Researcher: The target is a TonB C-terminal domain-containing protein: MLQSLKLAFCAYLLVFSHSVSADDAELNRVAKKIKSQIEKSIKKSKAPLVGYCDVFIDLGYTQQAHAVVKKVSTLGDHELCKIAKRTIKQGNKYTYDVPERYIRIQITAR

The starting design is an 80-residue minibinder: DDEEFFEMMLFMMLRHYERDPGEFKEGFRRMLDALERISPNEPESFRRLLRELERMLDSGRFDPDEFEEEMRRLYEMLAQ

This is the structural model for those sequences.
């Protein structure tokens, strides 16, 4: 059953929470820029947004000096994550310092 | 919902491997051991798949696309 997989993965996260629990915005230039863009979009929203959205971004590094957004996925509050998805589109380009493919960003609104 | 969990789990694992391959390898083995322990009625093909996943990490040639494919087989087997 999938419950077994969920339990095993939760145990994995508990053991390695230090390594896997932080978002990337402190250490990755692209993640920092993307997080800033989403936070600005949230501030412009008229709705009183409260919640949490985990944003997962798959970046491509072609022959260019830019990281290109290939895929955006979210998990969390529907309205908050909707703003995140609207802000960060497939094809968006960013200058980067480290060519990391899998970027996690945590968005919190109070 | 179940597919969203699987996609998130896969992403987090690939991210972990990218940042710290050694730690990921250790953690993934522990996860597979736990999964086998709490899935007592699974067929031999399940154990074979777990060994294939471990072998992938030990080979020194980690291919994210191959890993995703094998993890999807695991997901489908457990979802029945």
């Amino acid at each position: 059953m999938l419950q077994s997989l969920k339990l095993a993965f939760c145990a994995y996260l508990l053991v390695f929470s230090h390594s896997v629990s932080a978002d990337d915005a402190e250490l990755n230039r692209v993640a920092k820029k993307i997080k800033s863009q989403i936070e600005k979009s949230i501030k412009k929203s008229k709705a009183p947004l409260v919640g949490y959205c985990d944003v997962f971004i798959d970046l491509g590094y072609t022959q260019q000096a830019h990281a290109v957004v290939k895929k955006v996925s979210t998990l969390g509050d529907h309205e908050l994550c909707k703003i995140a998805k609207r802000t960060i589109k497939q094809g968006n380009k960013y200058t980067y310092d480290v060519p990391e493919r899998y970027i996690r960003i945590q968005i919190t609104a109070r | 919902d179940d597919e969203e969990f699987f996609e998130m789990m896969l992403f987090m694992m690939l991210r972990h491997y990218e940042r710290d391959p050694g730690e990921f390898k250790e953690g993934f083995r522990r996860m597979l051991d736990a999964l086998e322990r709490i899935s007592p009625n699974e067929p031999e093909s399940f154990r074979r798949l777990l060994r294939e996943l471990e072998r992938m990490l030990d080979s020194g040639r980690f291919d994210p696309d191959e890993f995703e494919e094998e993890m999807r087989r695991l997901y489908e087997m457990l979802a029945q």

Where do they meet?

Modeller: Every structure and change in binding here is computed rather than measured. Binder helices 1, 2 and 4 gather around the target's largely hydrophobic N-terminal helix, including L5, A8, F9 and Y12. Binder helix 1 also reaches the target's strand residues F56 and Y102 and acidic loop residues D24 and E100.

Researcher: Taking that design as the baseline, in which direction does the binder replacement E18D push binding?

Modeller: Nowhere; predicted binding stays about the same. In helix 1, E18 hydrogen-bonds to the backbone of target R101 and Y102. The shorter aspartate keeps only the R101 bond but rests against Y102, which apparently suffices. The baseline keeps E18.

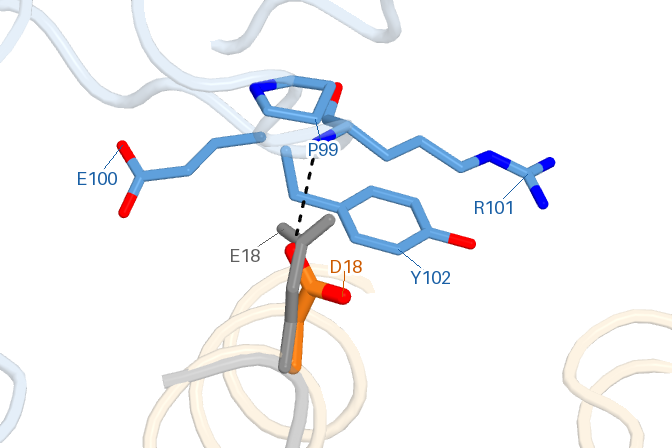
E18D beside target E100, R101 and Y102, with the old side chain gray, the new one orange and target residues blue. Here and below, any dashes link polar atoms that lie close in one sampled model; only those that persist from model to model count as bonds in the text.

Researcher: Is binding increased, decreased or unchanged by A34V?

Modeller: Increased, in the prediction. A34 in helix 2 has no lasting target contact, whereas valine reaches target A8, probably filling a small hydrophobic gap. Binder D65 also gains a salt bridge with target R101. A34V joins the baseline.

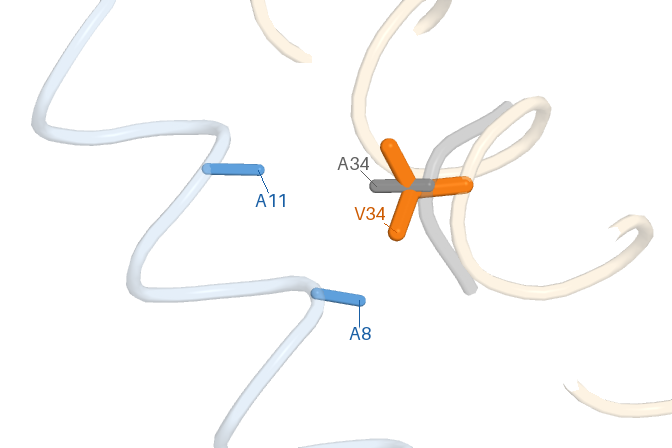
A34V with target A8 and A11.

Researcher: With R19E+G27K, is binding tightened or loosened?

Modeller: Greatly loosened, by the look of the prediction. In helix 1, R19 forms salt bridges with target D24 and E100; glutamate, sharing their charge, holds no contact. In helix 2, K27 lies against target Y12, V15 and F16, which glycine only grazes. The charge reversal is a plausible cause, but neither replacement is isolated, and both are dropped.

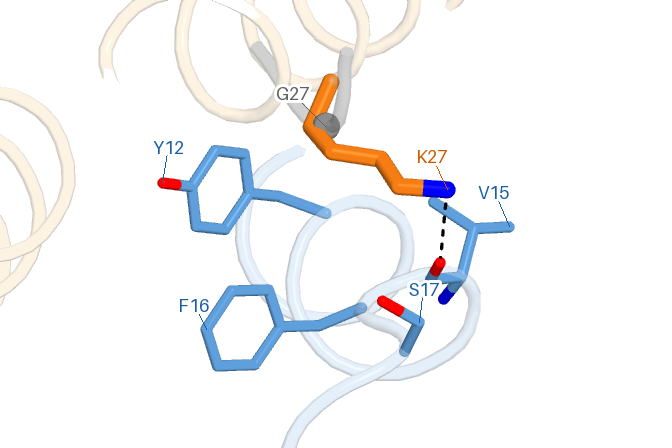
G27K with target Y12, V15 and F16.

Researcher: Up, down or flat: how does M8G+F11G+E18Q affect binding?

Modeller: Up, as modelled. In helix 1, M8 and F11 both lean on target F56, and F11 also on I57, Y102 and I103; the glycines give up nearly all of that. Q18 preserves glutamate's hydrogen bonds to the target backbone. Meanwhile binder E4 gains bonds to target T74 and K85, and binder F5 meets target L75. Less bulk may let the helix settle against the strands, though no single replacement can be credited. All three enter the baseline.

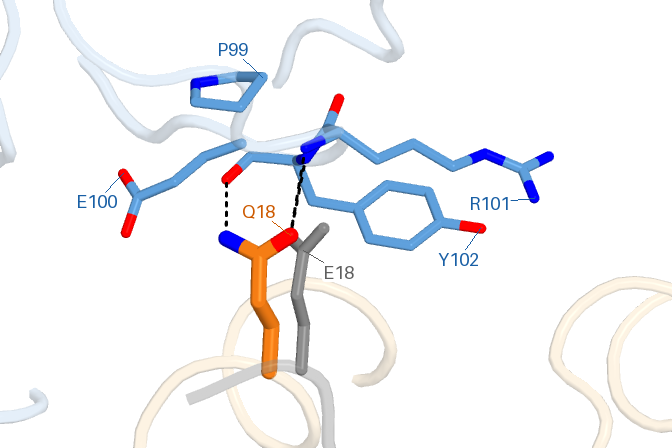
E18Q with target E100, R101 and Y102.

Researcher: How does L14M+R19N+P64Y rank against the baseline?

Modeller: Far below it in predicted binding. Binder positions 14 and 64, in helices 1 and 4, touch target Y102 before and after. The short, neutral N19, however, loses the salt bridges to target D24 and E100. Suspicion again falls on position 19, without proof. The baseline stands.

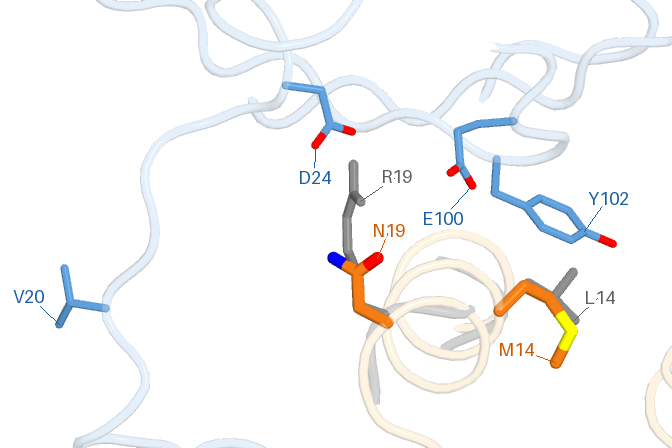
R19N and L14M with target D24, E100 and Y102.

Researcher: How would you characterise A79S?

Modeller: Neutral: predicted binding is essentially unaltered. Either small side chain in this part of helix 4 merely brushes target L2, so A79 stays.

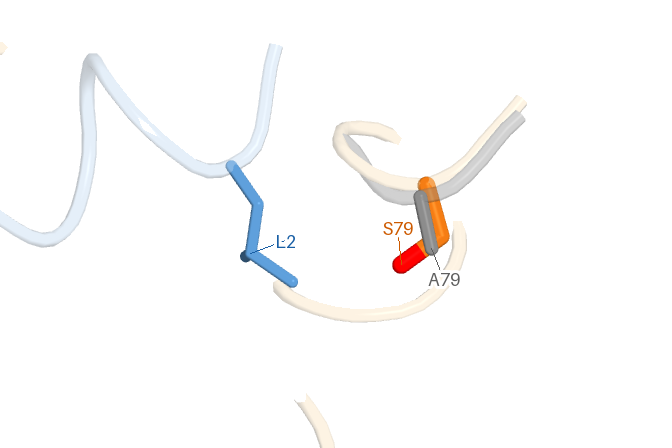
A79S with target L2.

Researcher: In which direction does R15D push binding?

Modeller: Downward, in the prediction. R15 in helix 1 pairs with target D24, hydrogen-bonds to the backbone of V20 and A22, and lies against Y102, I103 and R104. Aspartate loses all this and puts a negative charge near D24, probably adding repulsion. It is not kept.

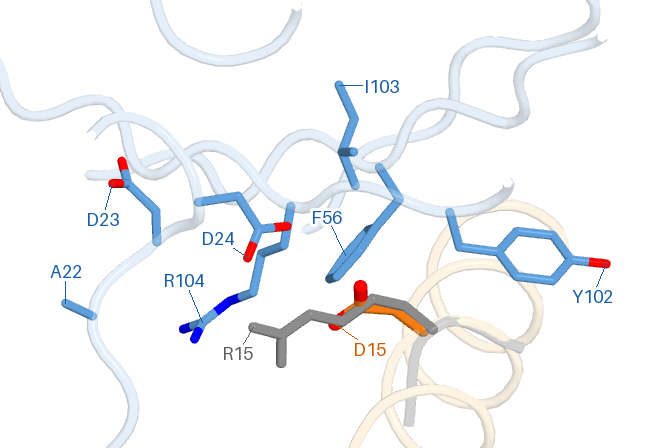
R15D with target A22, D24, Y102 and R104.

Researcher: How would you classify the effect of M31F?

Modeller: Computed binding is about unchanged. From helix 2, methionine and phenylalanine both contact target L5, A8, F9 and Y12, so either hydrophobic side chain seems to serve. The baseline is retained.

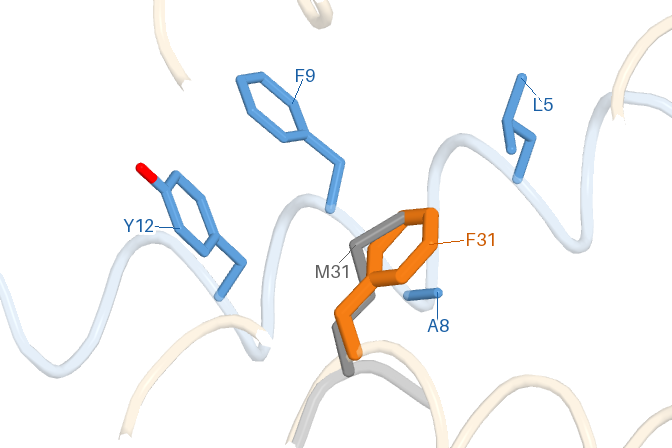
M31F with target L5, A8, F9 and Y12.

Researcher: Does M13Q+R30L+L74F tighten or loosen binding?

Modeller: It loosens it, going by the prediction. Polar Q13 in helix 1 loses methionine's contacts with target F9 and Y12, and L30 in helix 2 loses arginine's with target V15. F74 in helix 4 reaches target F9, and the binder shifts on the target. Lost packing may outweigh the gain, but the causes cannot be separated. None is carried forward.

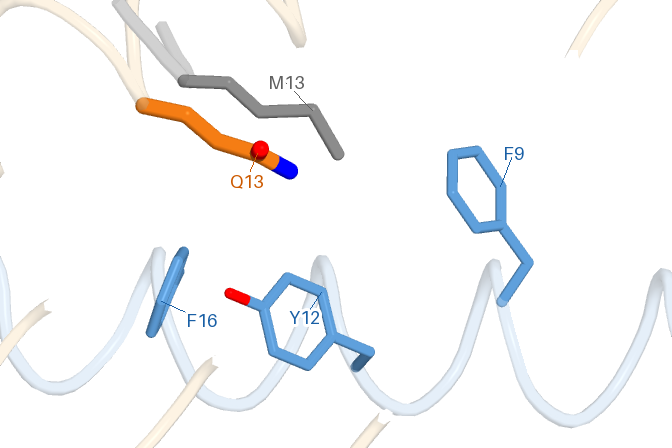
M13Q with target F9, Y12 and F16.

Researcher: Up, down or flat for G8E+Y75K?

Modeller: Sharply down, as predicted. In the baseline, G8 skims target F56 and S73 to L75, while Y75 in helix 4 rests on target L2. The variant cannot be placed reliably, so no new contacts explain the result. Charged side chains may suit these largely nonpolar spots poorly. Both are discarded.

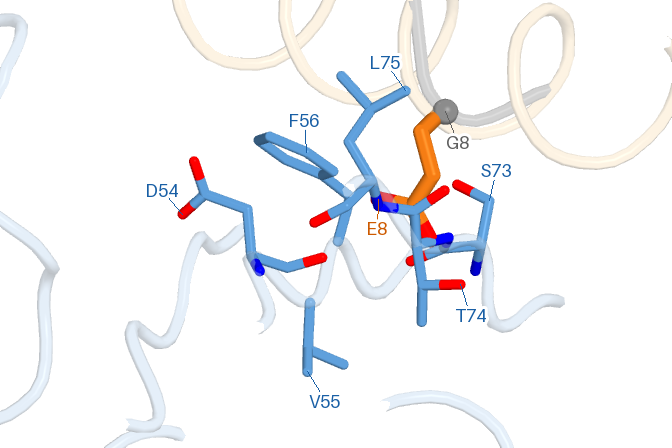
G8E laid onto the earlier design's pose, with target D54, F56, S73 and L75.

Researcher: Where does R15W+M31F rank against the baseline?

Modeller: Above it in predicted binding. Tryptophan gives up arginine's backbone bonds and salt bridge, but hydrogen-bonds to target D24, keeps Y102, I103 and R104, and adds packing against V20 and F56. It also removes a positive charge beside target R104. F31 touches the same residues as methionine. Since M31F alone is neutral on this baseline, W15 probably supplies the gain, though the two may cooperate. Both are adopted.

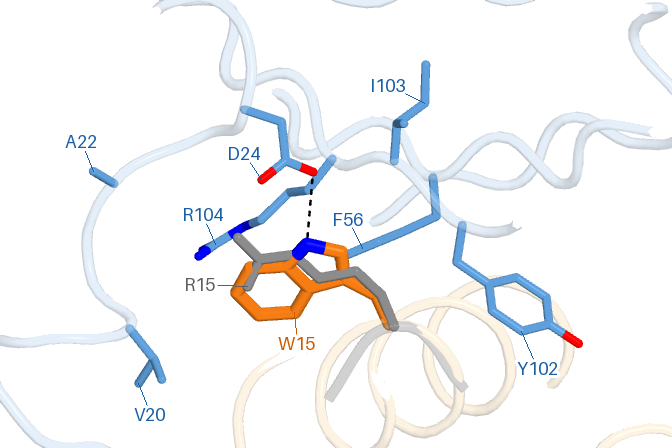
R15W with target V20, D24, F56, Y102 and R104.

Researcher: Characterise the effect of E42K.

Modeller: Neutral for modelled binding. This binder loop position goes from no stable contact to touching target M1, at the chain's tip, which seems to add little. E42 stays.

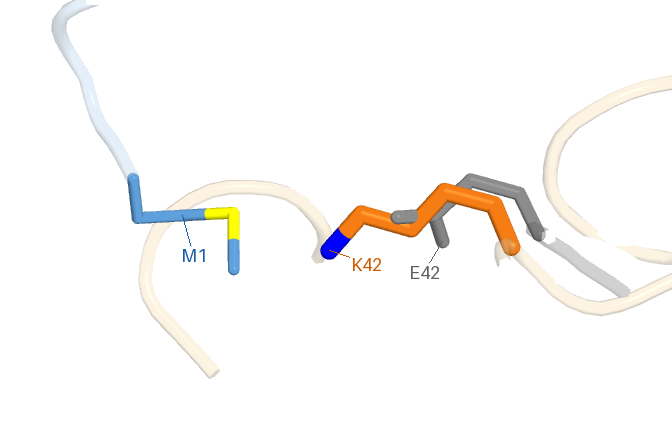
E42K with target M1.

Researcher: Which way does E23W push binding?

Modeller: Neither way appreciably, in the prediction. E23 in helix 2 touches target V15 and F16 and hydrogen-bonds to S17. Tryptophan instead lies against V15 and S19, apparently an even trade. It is not adopted.

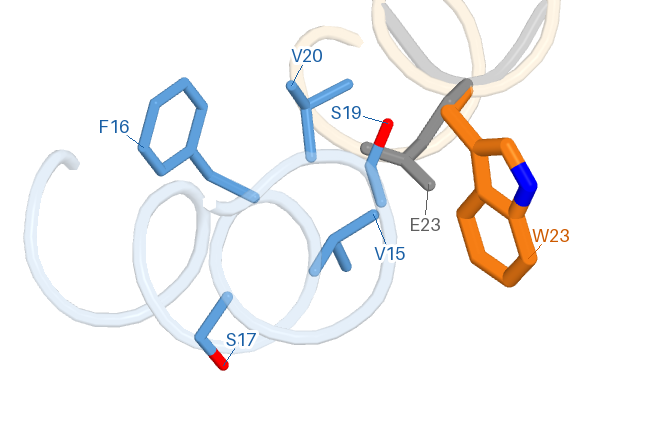
E23W with target V15, F16, S17 and S19.

Researcher: Is binding increased, decreased or unchanged with E66R?

Modeller: Essentially unchanged, as computed. Neither side chain at this helix 4 position engages the target steadily, which probably explains why reversing the charge is tolerated. E66 remains.

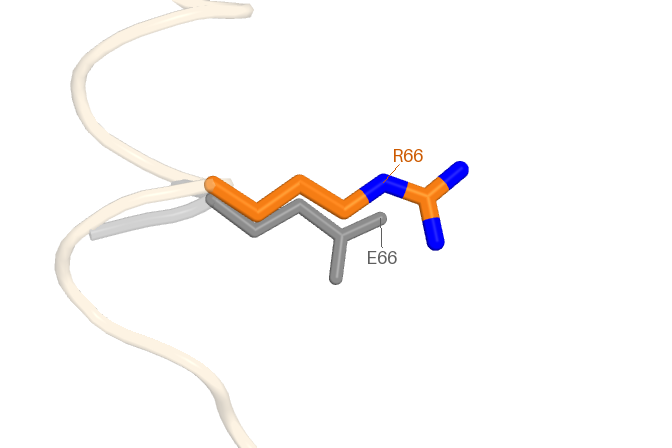
E66R, with no target residue close enough to draw.

Researcher: Is binding tightened or loosened by G27A?

Modeller: Seemingly neither, in the prediction. The added methyl turns glancing contact with target Y12 and V15 into packing, but without clear benefit, so glycine stays.

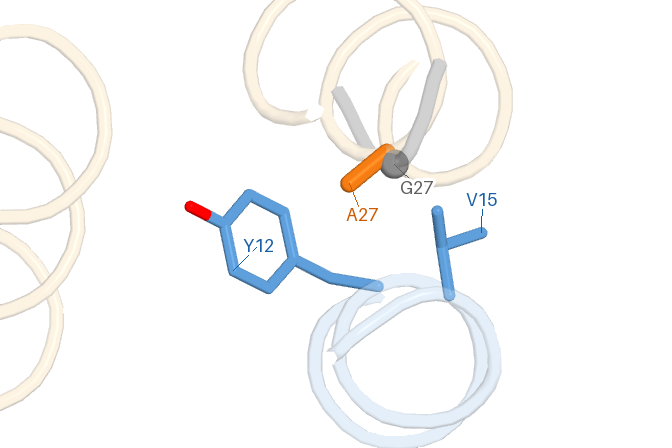
G27A with target Y12 and V15.

Researcher: Up, down or flat for G27S+A79S?

Modeller: Flat, as modelled. S27 settles against target Y12, while binder position 79 still only grazes the target's N-terminus. Both serines seem tolerated, and neither is kept.

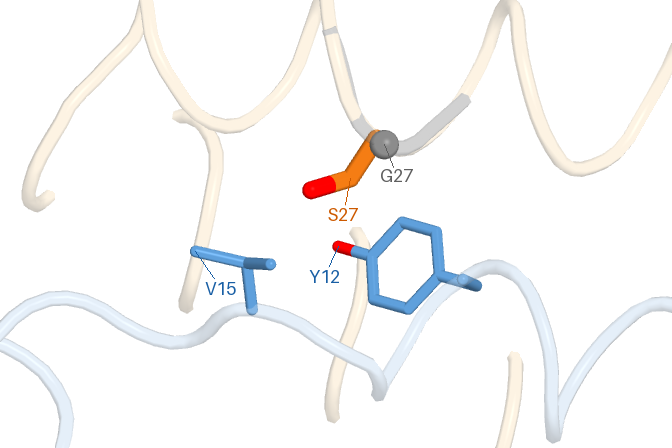
G27S with target Y12 and V15.

Researcher: How does R19K+G27S rank against the baseline?

Modeller: About level in predicted binding. Lysine preserves arginine's salt bridge with target D24, and S27 again meets target Y12. Set beside the glutamate and asparagine variants, this suggests that positive charge is what matters at binder position 19. The baseline holds.

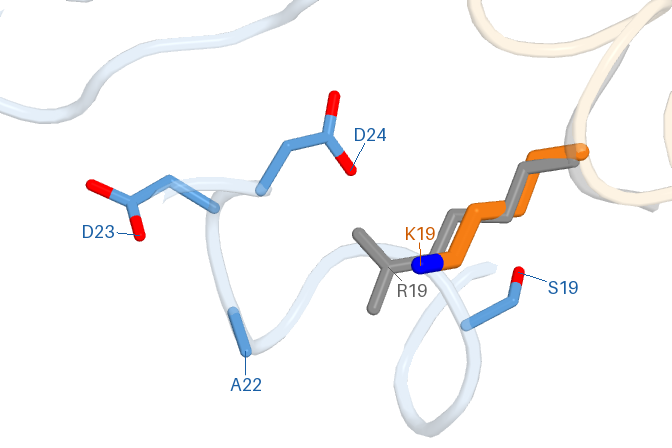
R19K with target S19, A22, D23 and D24.

Researcher: Which design is best overall?

Modeller: The one carrying M8G+F11G+R15W+E18Q+M31F+A34V. It is predicted to bind far better than the start, with a confidently modelled interface. Its sequence is: DDEEFFEGMLGMMLWHYQRDPGEFKEGFRRFLDVLERISPNEPESFRRLLRELERMLDSGRFDPDEFEEEMRRLYEMLAQ

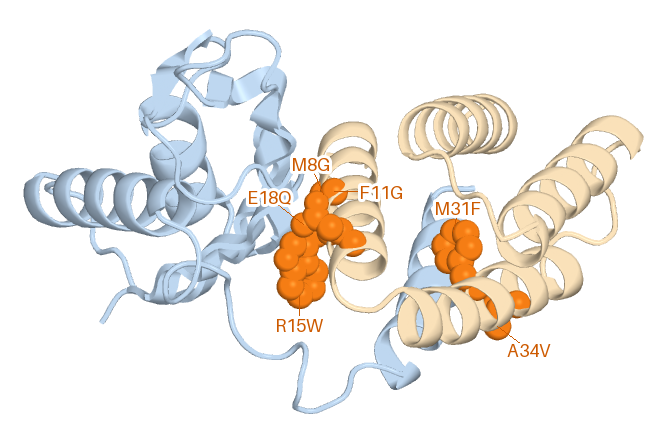
The final complex, with the target pale blue, the binder pale orange and side chains that differ from the start as orange spheres.

Researcher: What does this target want from a binder?

Modeller: The predictions favour a hydrophobic cradle for the target's N-terminal helix. Binder F5, M9, M12, M13 and either methionine or phenylalanine at 31 surround target F9, while valine at 34 reaches target A8.

Where the target's loops meet its strands, they favour tryptophan at binder position 15, combining broad packing with a hydrogen bond to target D24, and arginine or lysine at 19 to pair with that same acid. Position 18 suits a polar side chain that bonds to the target backbone. Glycines at 8 and 11 are favoured together with Q18, although their separate effects are unknown.

The predictions argue against aspartate at binder position 15. Less certainly, because the evidence comes from combined replacements, they also discourage losing the positive charge at 19, making 13 polar, or charging 8 and 75. An extra contact at the margins, as at 27 or 42, need not improve predicted binding.